Changing a nanobody against ribosomal protein eL30

The target was the large ribosomal subunit protein eL30 from Thermoproteaceae.

Target sequence: MSVSVDISRELQVAVTTGRVLVGYKSTKRSILAGQSKMVIIAANAPIAVKNDLEYYAKLAGVPIFIFPGSSLELGAAVRKPFKISAMSIIEPGQSEILKLVGHA

Starting nanobody, numbered sequentially along the chain: EVQLVESGGGLVKPGGSLRLSCAASGFTFSILAMAWFRQAPGKEREFVSAILRDGSTYYADSVKGRFTISRDNAKNSLYLQMNSLRAEDTAVYYCAAFVRIGGGRFLLYWGQGTLVTVSS

Predicted complex (target, then binder):
Amino acid sequence: MSVSVDISRELQVAVTTGRVLVGYKSTKRSILAGQSKMVIIAANAPIAVKNDLEYYAKLAGVPIFIFPGSSLELGAAVRKPFKISAMSIIEPGQSEILKLVGHA
Amino acid sequence: EVQLVESGGGLVKPGGSLRLSCAASGFTFSILAMAWFRQAPGKEREFVSAILRDGSTYYADSVKGRFTISRDNAKNSLYLQMNSLRAEDTAVYYCAAFVRIGGGRFLLYWGQGTLVTVSS
């Protein structure tokens, strides 16, 4: 019997109870500053953005979650009125997102 | 109604190979991605590999070059070919499906897991 988890809700909980940064520049800065606990990248993010963030996240030991929807859908999932190509979770708050999709 | 059923786990010696399968059924929504995760005893679940609808593949560094994810859309099945197995690959392997549902919501479904044991 399969079990489901609402990923949109877990991301919303991180936004409301934790600390997240949205956008390519803010995400990259957070990785370089050692603040990021997880990087989330939309499936349709420009390849240059994906490659750049993957490179720095790997060096910093920061897990990456590829959100399999578009940047428009990722924005909608966290109830923002704009597209999100990349975002960084600094503090998950009450969200279980790091445990559900994270890795060391 | 929705089911992800893993198979193909078992006992294998280091350096050996296994092929895991996952049959997906009962989905009425689009499956955007399928993935493999694993959980070793006493550890948190960790990402292994994913394949998106467009065929893009992703691998954890610890398995890159040794594991290959693939998908058969006609059979609605996901596969993980595991080569050059090591003791540290011992874990329960879970199939997962990432699904868009109505109202802009996304769900992640999990199977029940199949045990892989790599031991001398």

Every structure and every effect on binding described here came from computation, not from experiment.

Round 1. F106H+Y109F changed the binder's CDR3 loop, and the result was expected to be a weaker binder than the starting design. F106 had rested against target F67 and E73 while its backbone hydrogen-bonded to target I7 and S8, and Y109 had lain against target S4. Histidine made the first site more polar, and phenylalanine removed a hydroxyl from the second. The variant could not be placed reliably on the target, and either change could have been responsible. The starting sequence remained the working design.

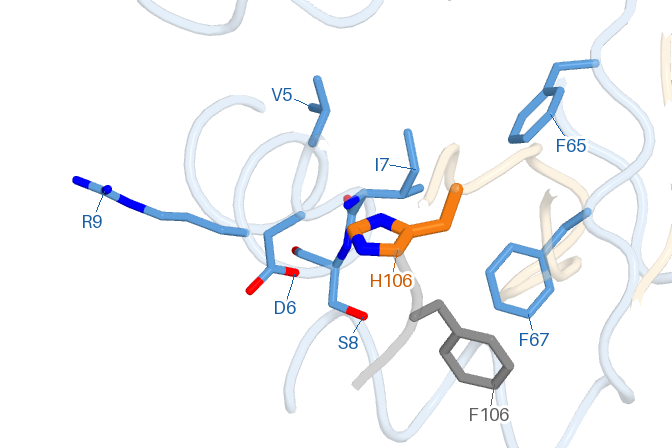
F106H is overlaid on the earlier design's pose near target I7, S8 and F67, with the old side chain gray, the new one orange and target residues blue. Throughout, dashed lines are the polar contacts of just the one model drawn; the discussion ignores those that don't recur across predictions.

Round 2. A33V, in CDR1, was expected to give a weaker binder than the working design. The alanine's methyl group had touched P68 in a target loop. No dependable complex emerged with valine, but its branched side chain may have been too bulky for so close an approach to the proline ring.

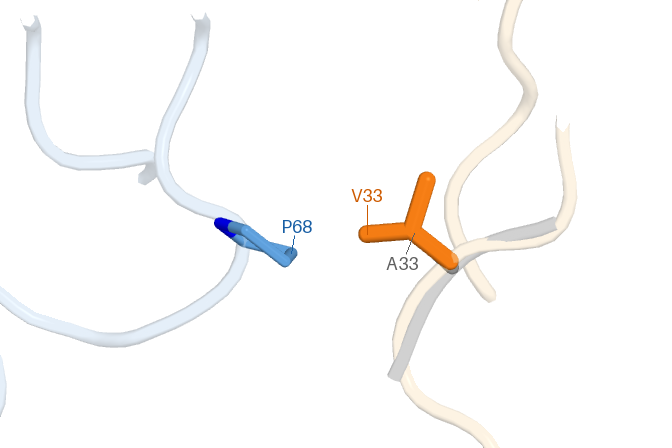
A33V is shown beside target P68, laid onto the earlier design's pose.

Round 3. With L107V+Y109L in CDR3, the prediction was a weaker binder. Binder L107 had leaned on target D6 and Y109 on target S4, both in the strand near the target's N terminus. Valine shortened the reach of one side chain, and leucine removed the ring and hydroxyl of the other. The binding arrangement was uncertain, and the two effects could not be separated.

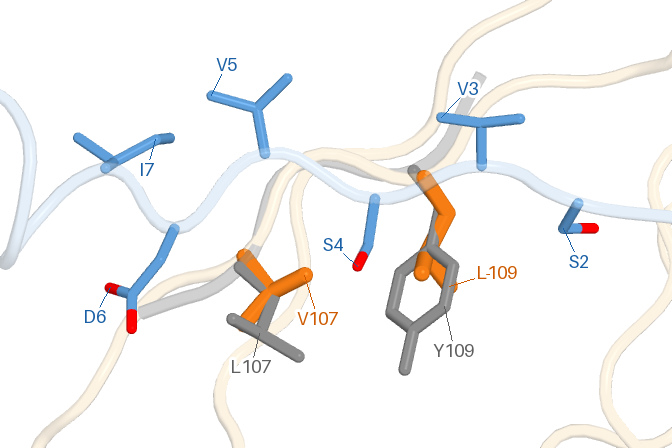
L107V+Y109L is shown along target residues S2 to I7.

Round 4. The CDR2 change L52T was expected to make a weaker binder. Like binder A33, L52 had sat against target P68. Threonine is shorter and more polar, so it plausibly covered the proline less well, although there was no trustworthy model of the complex to confirm this.

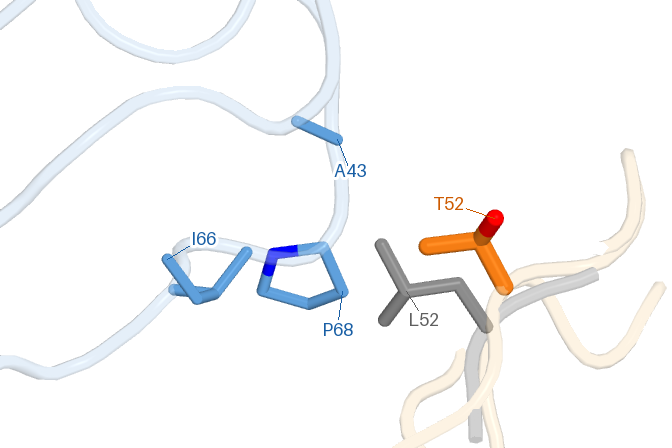
L52T appears with target A43, I66 and P68.

Round 5. L108S, in CDR3, produced what was expected to be a weaker binder. L108 had formed a main-chain hydrogen bond with target V5 and laid its side chain against target I7. Serine could in principle keep that bond, but offers little hydrophobic surface. The variant had no settled position, so the loss of packing against I7 was only a likely explanation.

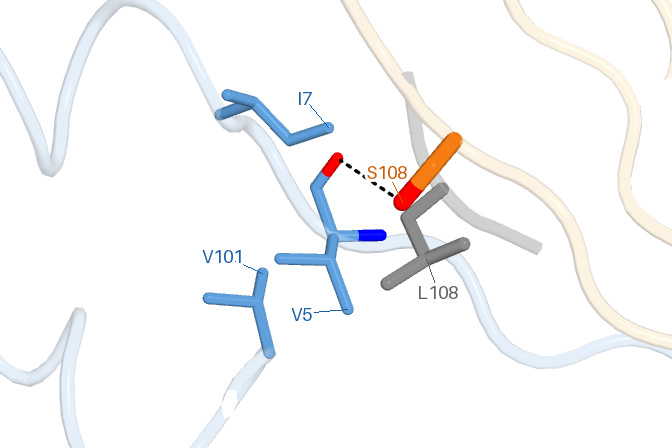
L108S is drawn with target V5, I7 and V101.

Round 6. A weaker binder was also predicted for R105H in CDR3. The arginine had made a salt bridge with target D6. Histidine is shorter and mostly uncharged at neutral pH, which probably made it a poor partner for the aspartate, though its own contacts could not be established.

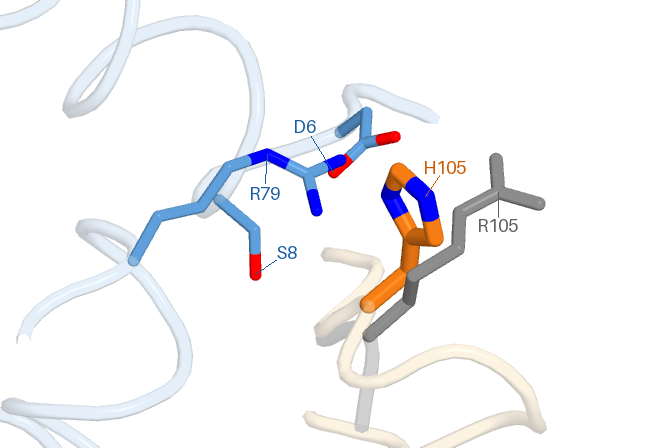
R105H is shown near target D6, S8 and R79.

Round 7. L52Y+Y58D altered CDR2, and the variant was expected to be a weaker binder. Binder L52 and Y58 had covered target P68 and I66, respectively, both nonpolar. Tyrosine may have crowded the proline, or aspartate may have brought an unwelcome charge beside the isoleucine. Without a reliable structure, both possibilities stayed open.

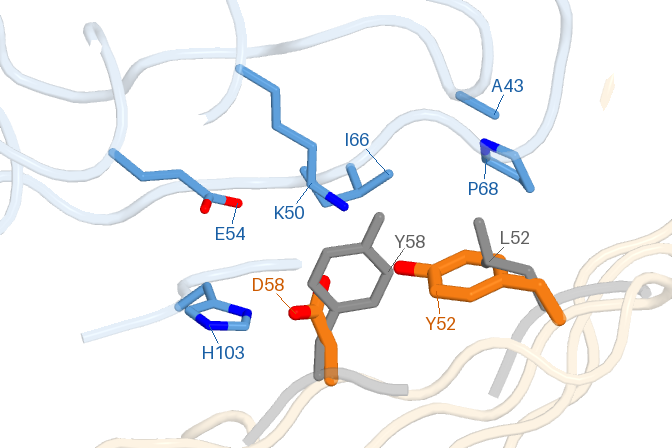
L52Y+Y58D is shown among target residues including E54, I66 and P68.

Round 8. R105S+F106T replaced neighboring CDR3 residues and was expected to yield a weaker binder. Small polar side chains took the place of the arginine that had paired with target D6 and the ring that had met target F67 and E73. Losing either the charge or the hydrophobic bulk could have mattered, and the modelling gave no clear bound arrangement.

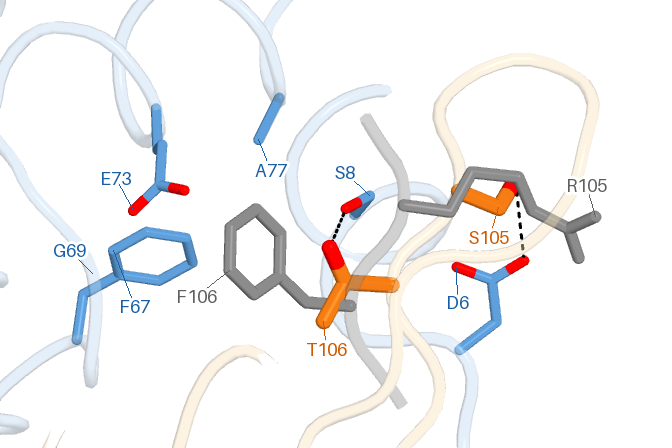
R105S+F106T appears with target residues including D6, S8, F67 and E73.

Round 9. R105S alone was likewise expected to be a weaker binder. Its placement was again doubtful, but it showed that replacing the arginine was costly even with binder F106 intact. Together with the histidine result, this pointed to the salt bridge with target D6. The working design was still the starting sequence.

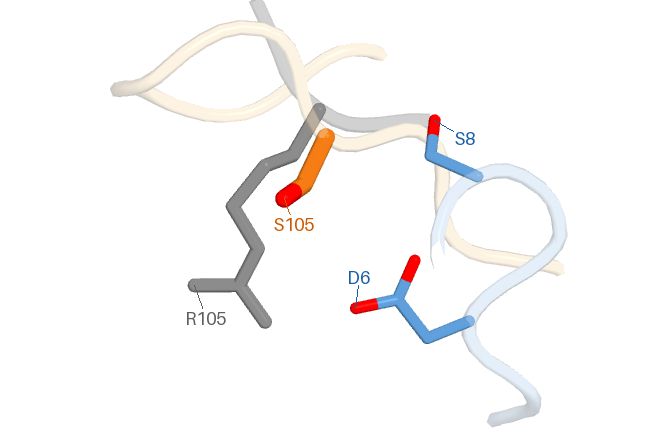
R105S is drawn beside target D6 and S8.

Round 10. G103S+Y109N, both in CDR3, was expected to be a much stronger binder and became the working design. Binder position 103 made no lasting target contact as either glycine or serine. N109 still lay against target S4 and now also hydrogen-bonded to it, a natural pairing for a small amide and a serine. Elsewhere, binder L32 gained contact with target E73, and framework F37 with target F65 and P68. Binder A33 left target P68, F106 left target F67, and W110 lost its backbone hydrogen bond to target S2. The bond to S4 was an attractive explanation, but S103 might also have restrained the loop, and neither change was tested alone.

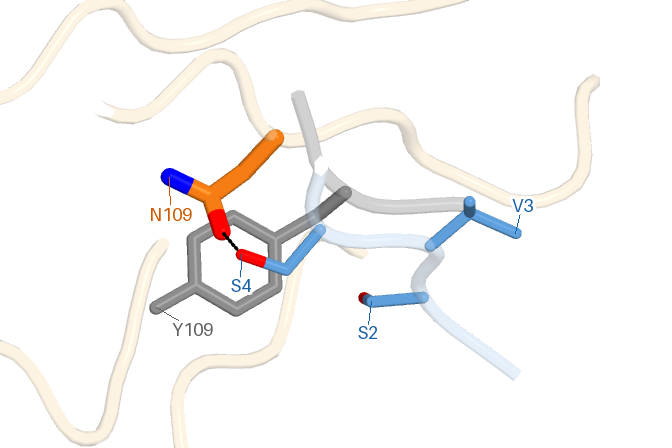
Y109N is shown with target S2, V3 and S4.

Round 11. Adding G104S+L107Y to CDR3 was expected to give a much weaker binder than the new working design. G104 had only grazed target S8, Q12, A76 and A77, while L107 had rested on target D6. The loop may have needed glycine's flexibility or small size, or tyrosine may have been too large beside the target strand. No convincing complex was available to decide between these ideas.

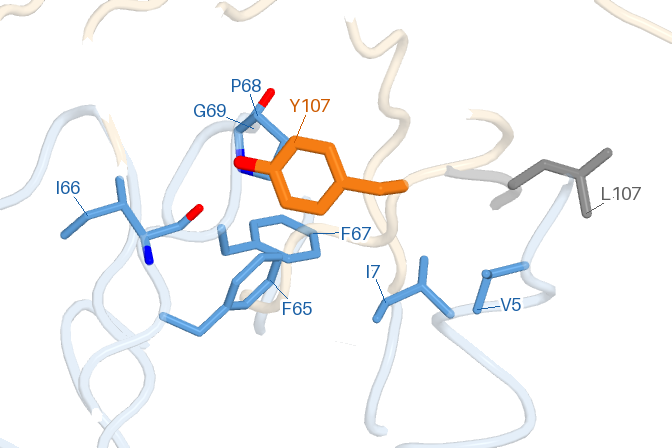
L107Y is laid onto the earlier design's pose, with target V5, I7 and F65 to G69.

Round 12. The CDR3 variant F106M was expected to be a stronger binder, and the change was carried into the working design. Phenylalanine had by now been lying against target E73, A76 and A77. Methionine kept the two helix alanines, exchanged contact with E73 for contact with target S8, and added a main-chain hydrogen bond with S8 to the existing backbone bonds. Binder L52 also gained target G69, binder F98 gained target I7 while losing P68, and binder E44 lost target P63. A flexible hydrophobic side chain may have let the backbone settle closer to the target while still covering the alanines.

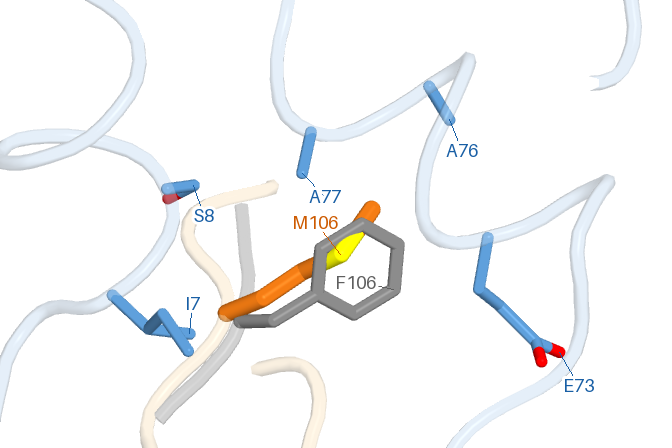
F106M appears among target I7, S8, E73, A76 and A77.

Round 13. L52N+L108F, spanning CDR2 and CDR3, was expected to be a much weaker binder. L52 had fitted against target G69 and S70, whereas asparagine only brushed that loop. F108 kept the main-chain bond to target V5, but its ring met target F65, P68 and L100 instead of I7. Target P68 also lost binder F37 and gained binder A50. Looser CDR2 packing or a ring that displaced useful contacts could each have explained the result.

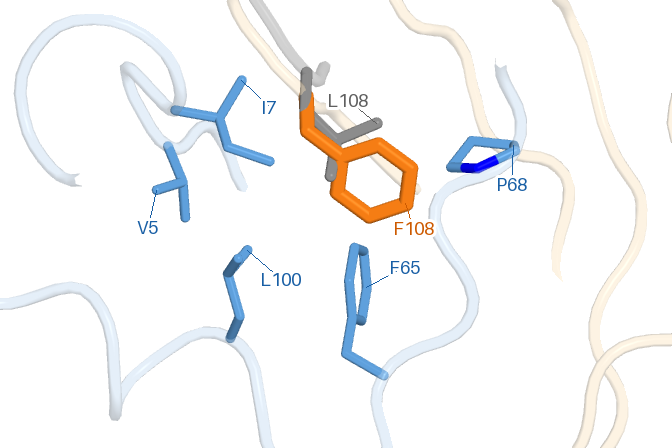
L108F is shown with target V5, I7, F65, P68 and L100.

Round 14. For R105A in CDR3, the expectation was a much weaker binder. The working design had retained the salt bridge to target D6, which alanine cannot form, and the variant found no well-defined position. Histidine, serine and alanine had now each fared worse as single changes, suggesting a need for a long, positively charged side chain.

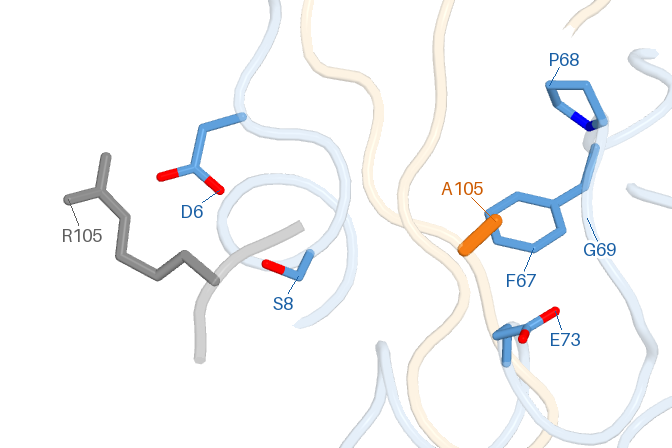
R105A is overlaid on the earlier design's pose, with target residues including D6, S8 and E73.

Round 15. R105P+L108Y, both in CDR3, was expected to produce a much weaker binder. Proline removed the charge that had paired with target D6 and also constrained the backbone. Tyrosine put a large ring where leucine had touched target I7, next to the main-chain bond with target V5. The new contacts were unresolved, and since losing the arginine could have been enough, this said little about tyrosine itself.

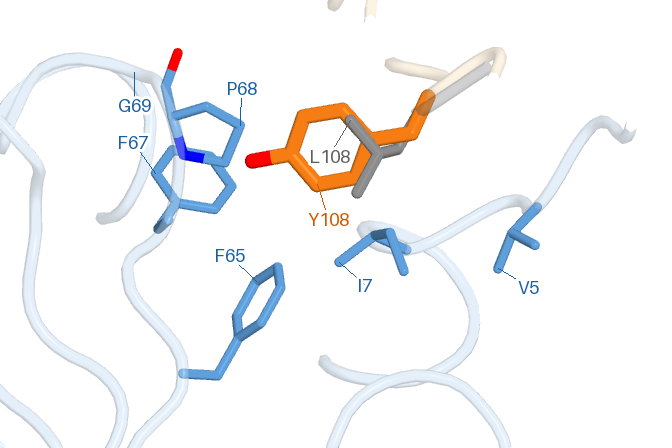
L108Y is drawn with target residues including V5, I7, F65 and P68.

Round 16. L52I+L107F, in CDR2 and CDR3, gave a design expected to be a much weaker binder. I52 kept contact with target G69 but lost S70, while F107 kept target D6 and added V5. These modest differences did not explain so large a drop. Both sites stayed hydrophobic, so side-chain shape may have mattered at one or both.

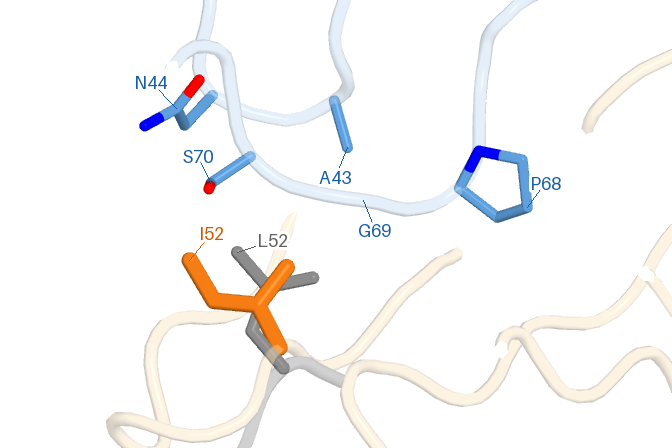
L52I appears with target A43, N44, P68, G69 and S70.

Round 17. With L32F+A35D in CDR1, the nanobody was expected to be a much weaker binder. L32 had lain against target E73, and A35 had only just reached target P68. Phenylalanine added bulk, while aspartate introduced a charge at a position that often faces into the antibody fold. Either could have disturbed the interface, but the complex was too uncertain to show how.

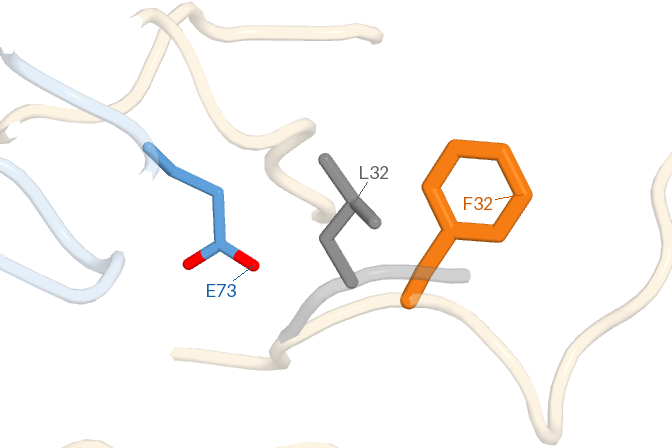
L32F is shown beside target E73, laid onto the earlier design's pose.

The best design overall was the working design from round 12, carrying G103S+F106M+Y109N. It was expected to be a much stronger binder than the starting nanobody, and its interface was predicted with confidence.

Final sequence: EVQLVESGGGLVKPGGSLRLSCAASGFTFSILAMAWFRQAPGKEREFVSAILRDGSTYYADSVKGRFTISRDNAKNSLYLQMNSLRAEDTAVYYCAAFVRIGSGRMLLNWGQGTLVTVSS

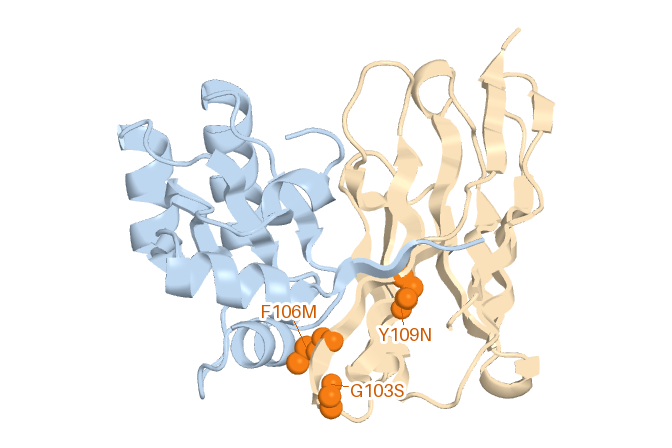
The whole final complex is shown with the target pale blue, the binder pale orange and the side chains that differ from the start as orange spheres.

The predictions favored a binder that ran alongside the target's N-terminal strand and the start of the following helix. Main-chain hydrogen bonds joined binder M106 to target I7 and S8, L108 to target V5, and W110 to target V3. Along this stretch, the clearest preferences were arginine at 105 to pair with target D6, flexible hydrophobic methionine at 106 against target A76 and A77, and leucine at 108 against target I7. Asparagine at 109 offered a hydrogen bond to target S4, though its predicted benefit was seen only together with serine at 103. Leucine remained at 107, where alternatives were tried only in pairs.

A second patch covered target F65 to E73, using binder L32, F37, F47, L52 and F98. Around it, the predictions preferred leucine to threonine at binder position 52 and, in the starting design, alanine to valine at 33. Overall, they argued against removing the charge at 105 or putting small polar residues at 52 or 108. Aromatic rings at 32, 52, 107 or 108, polar residues at 104 or 106, and aspartate at 35 or 58 also accompanied weaker predicted binding, but those warnings were less certain because each came with another change.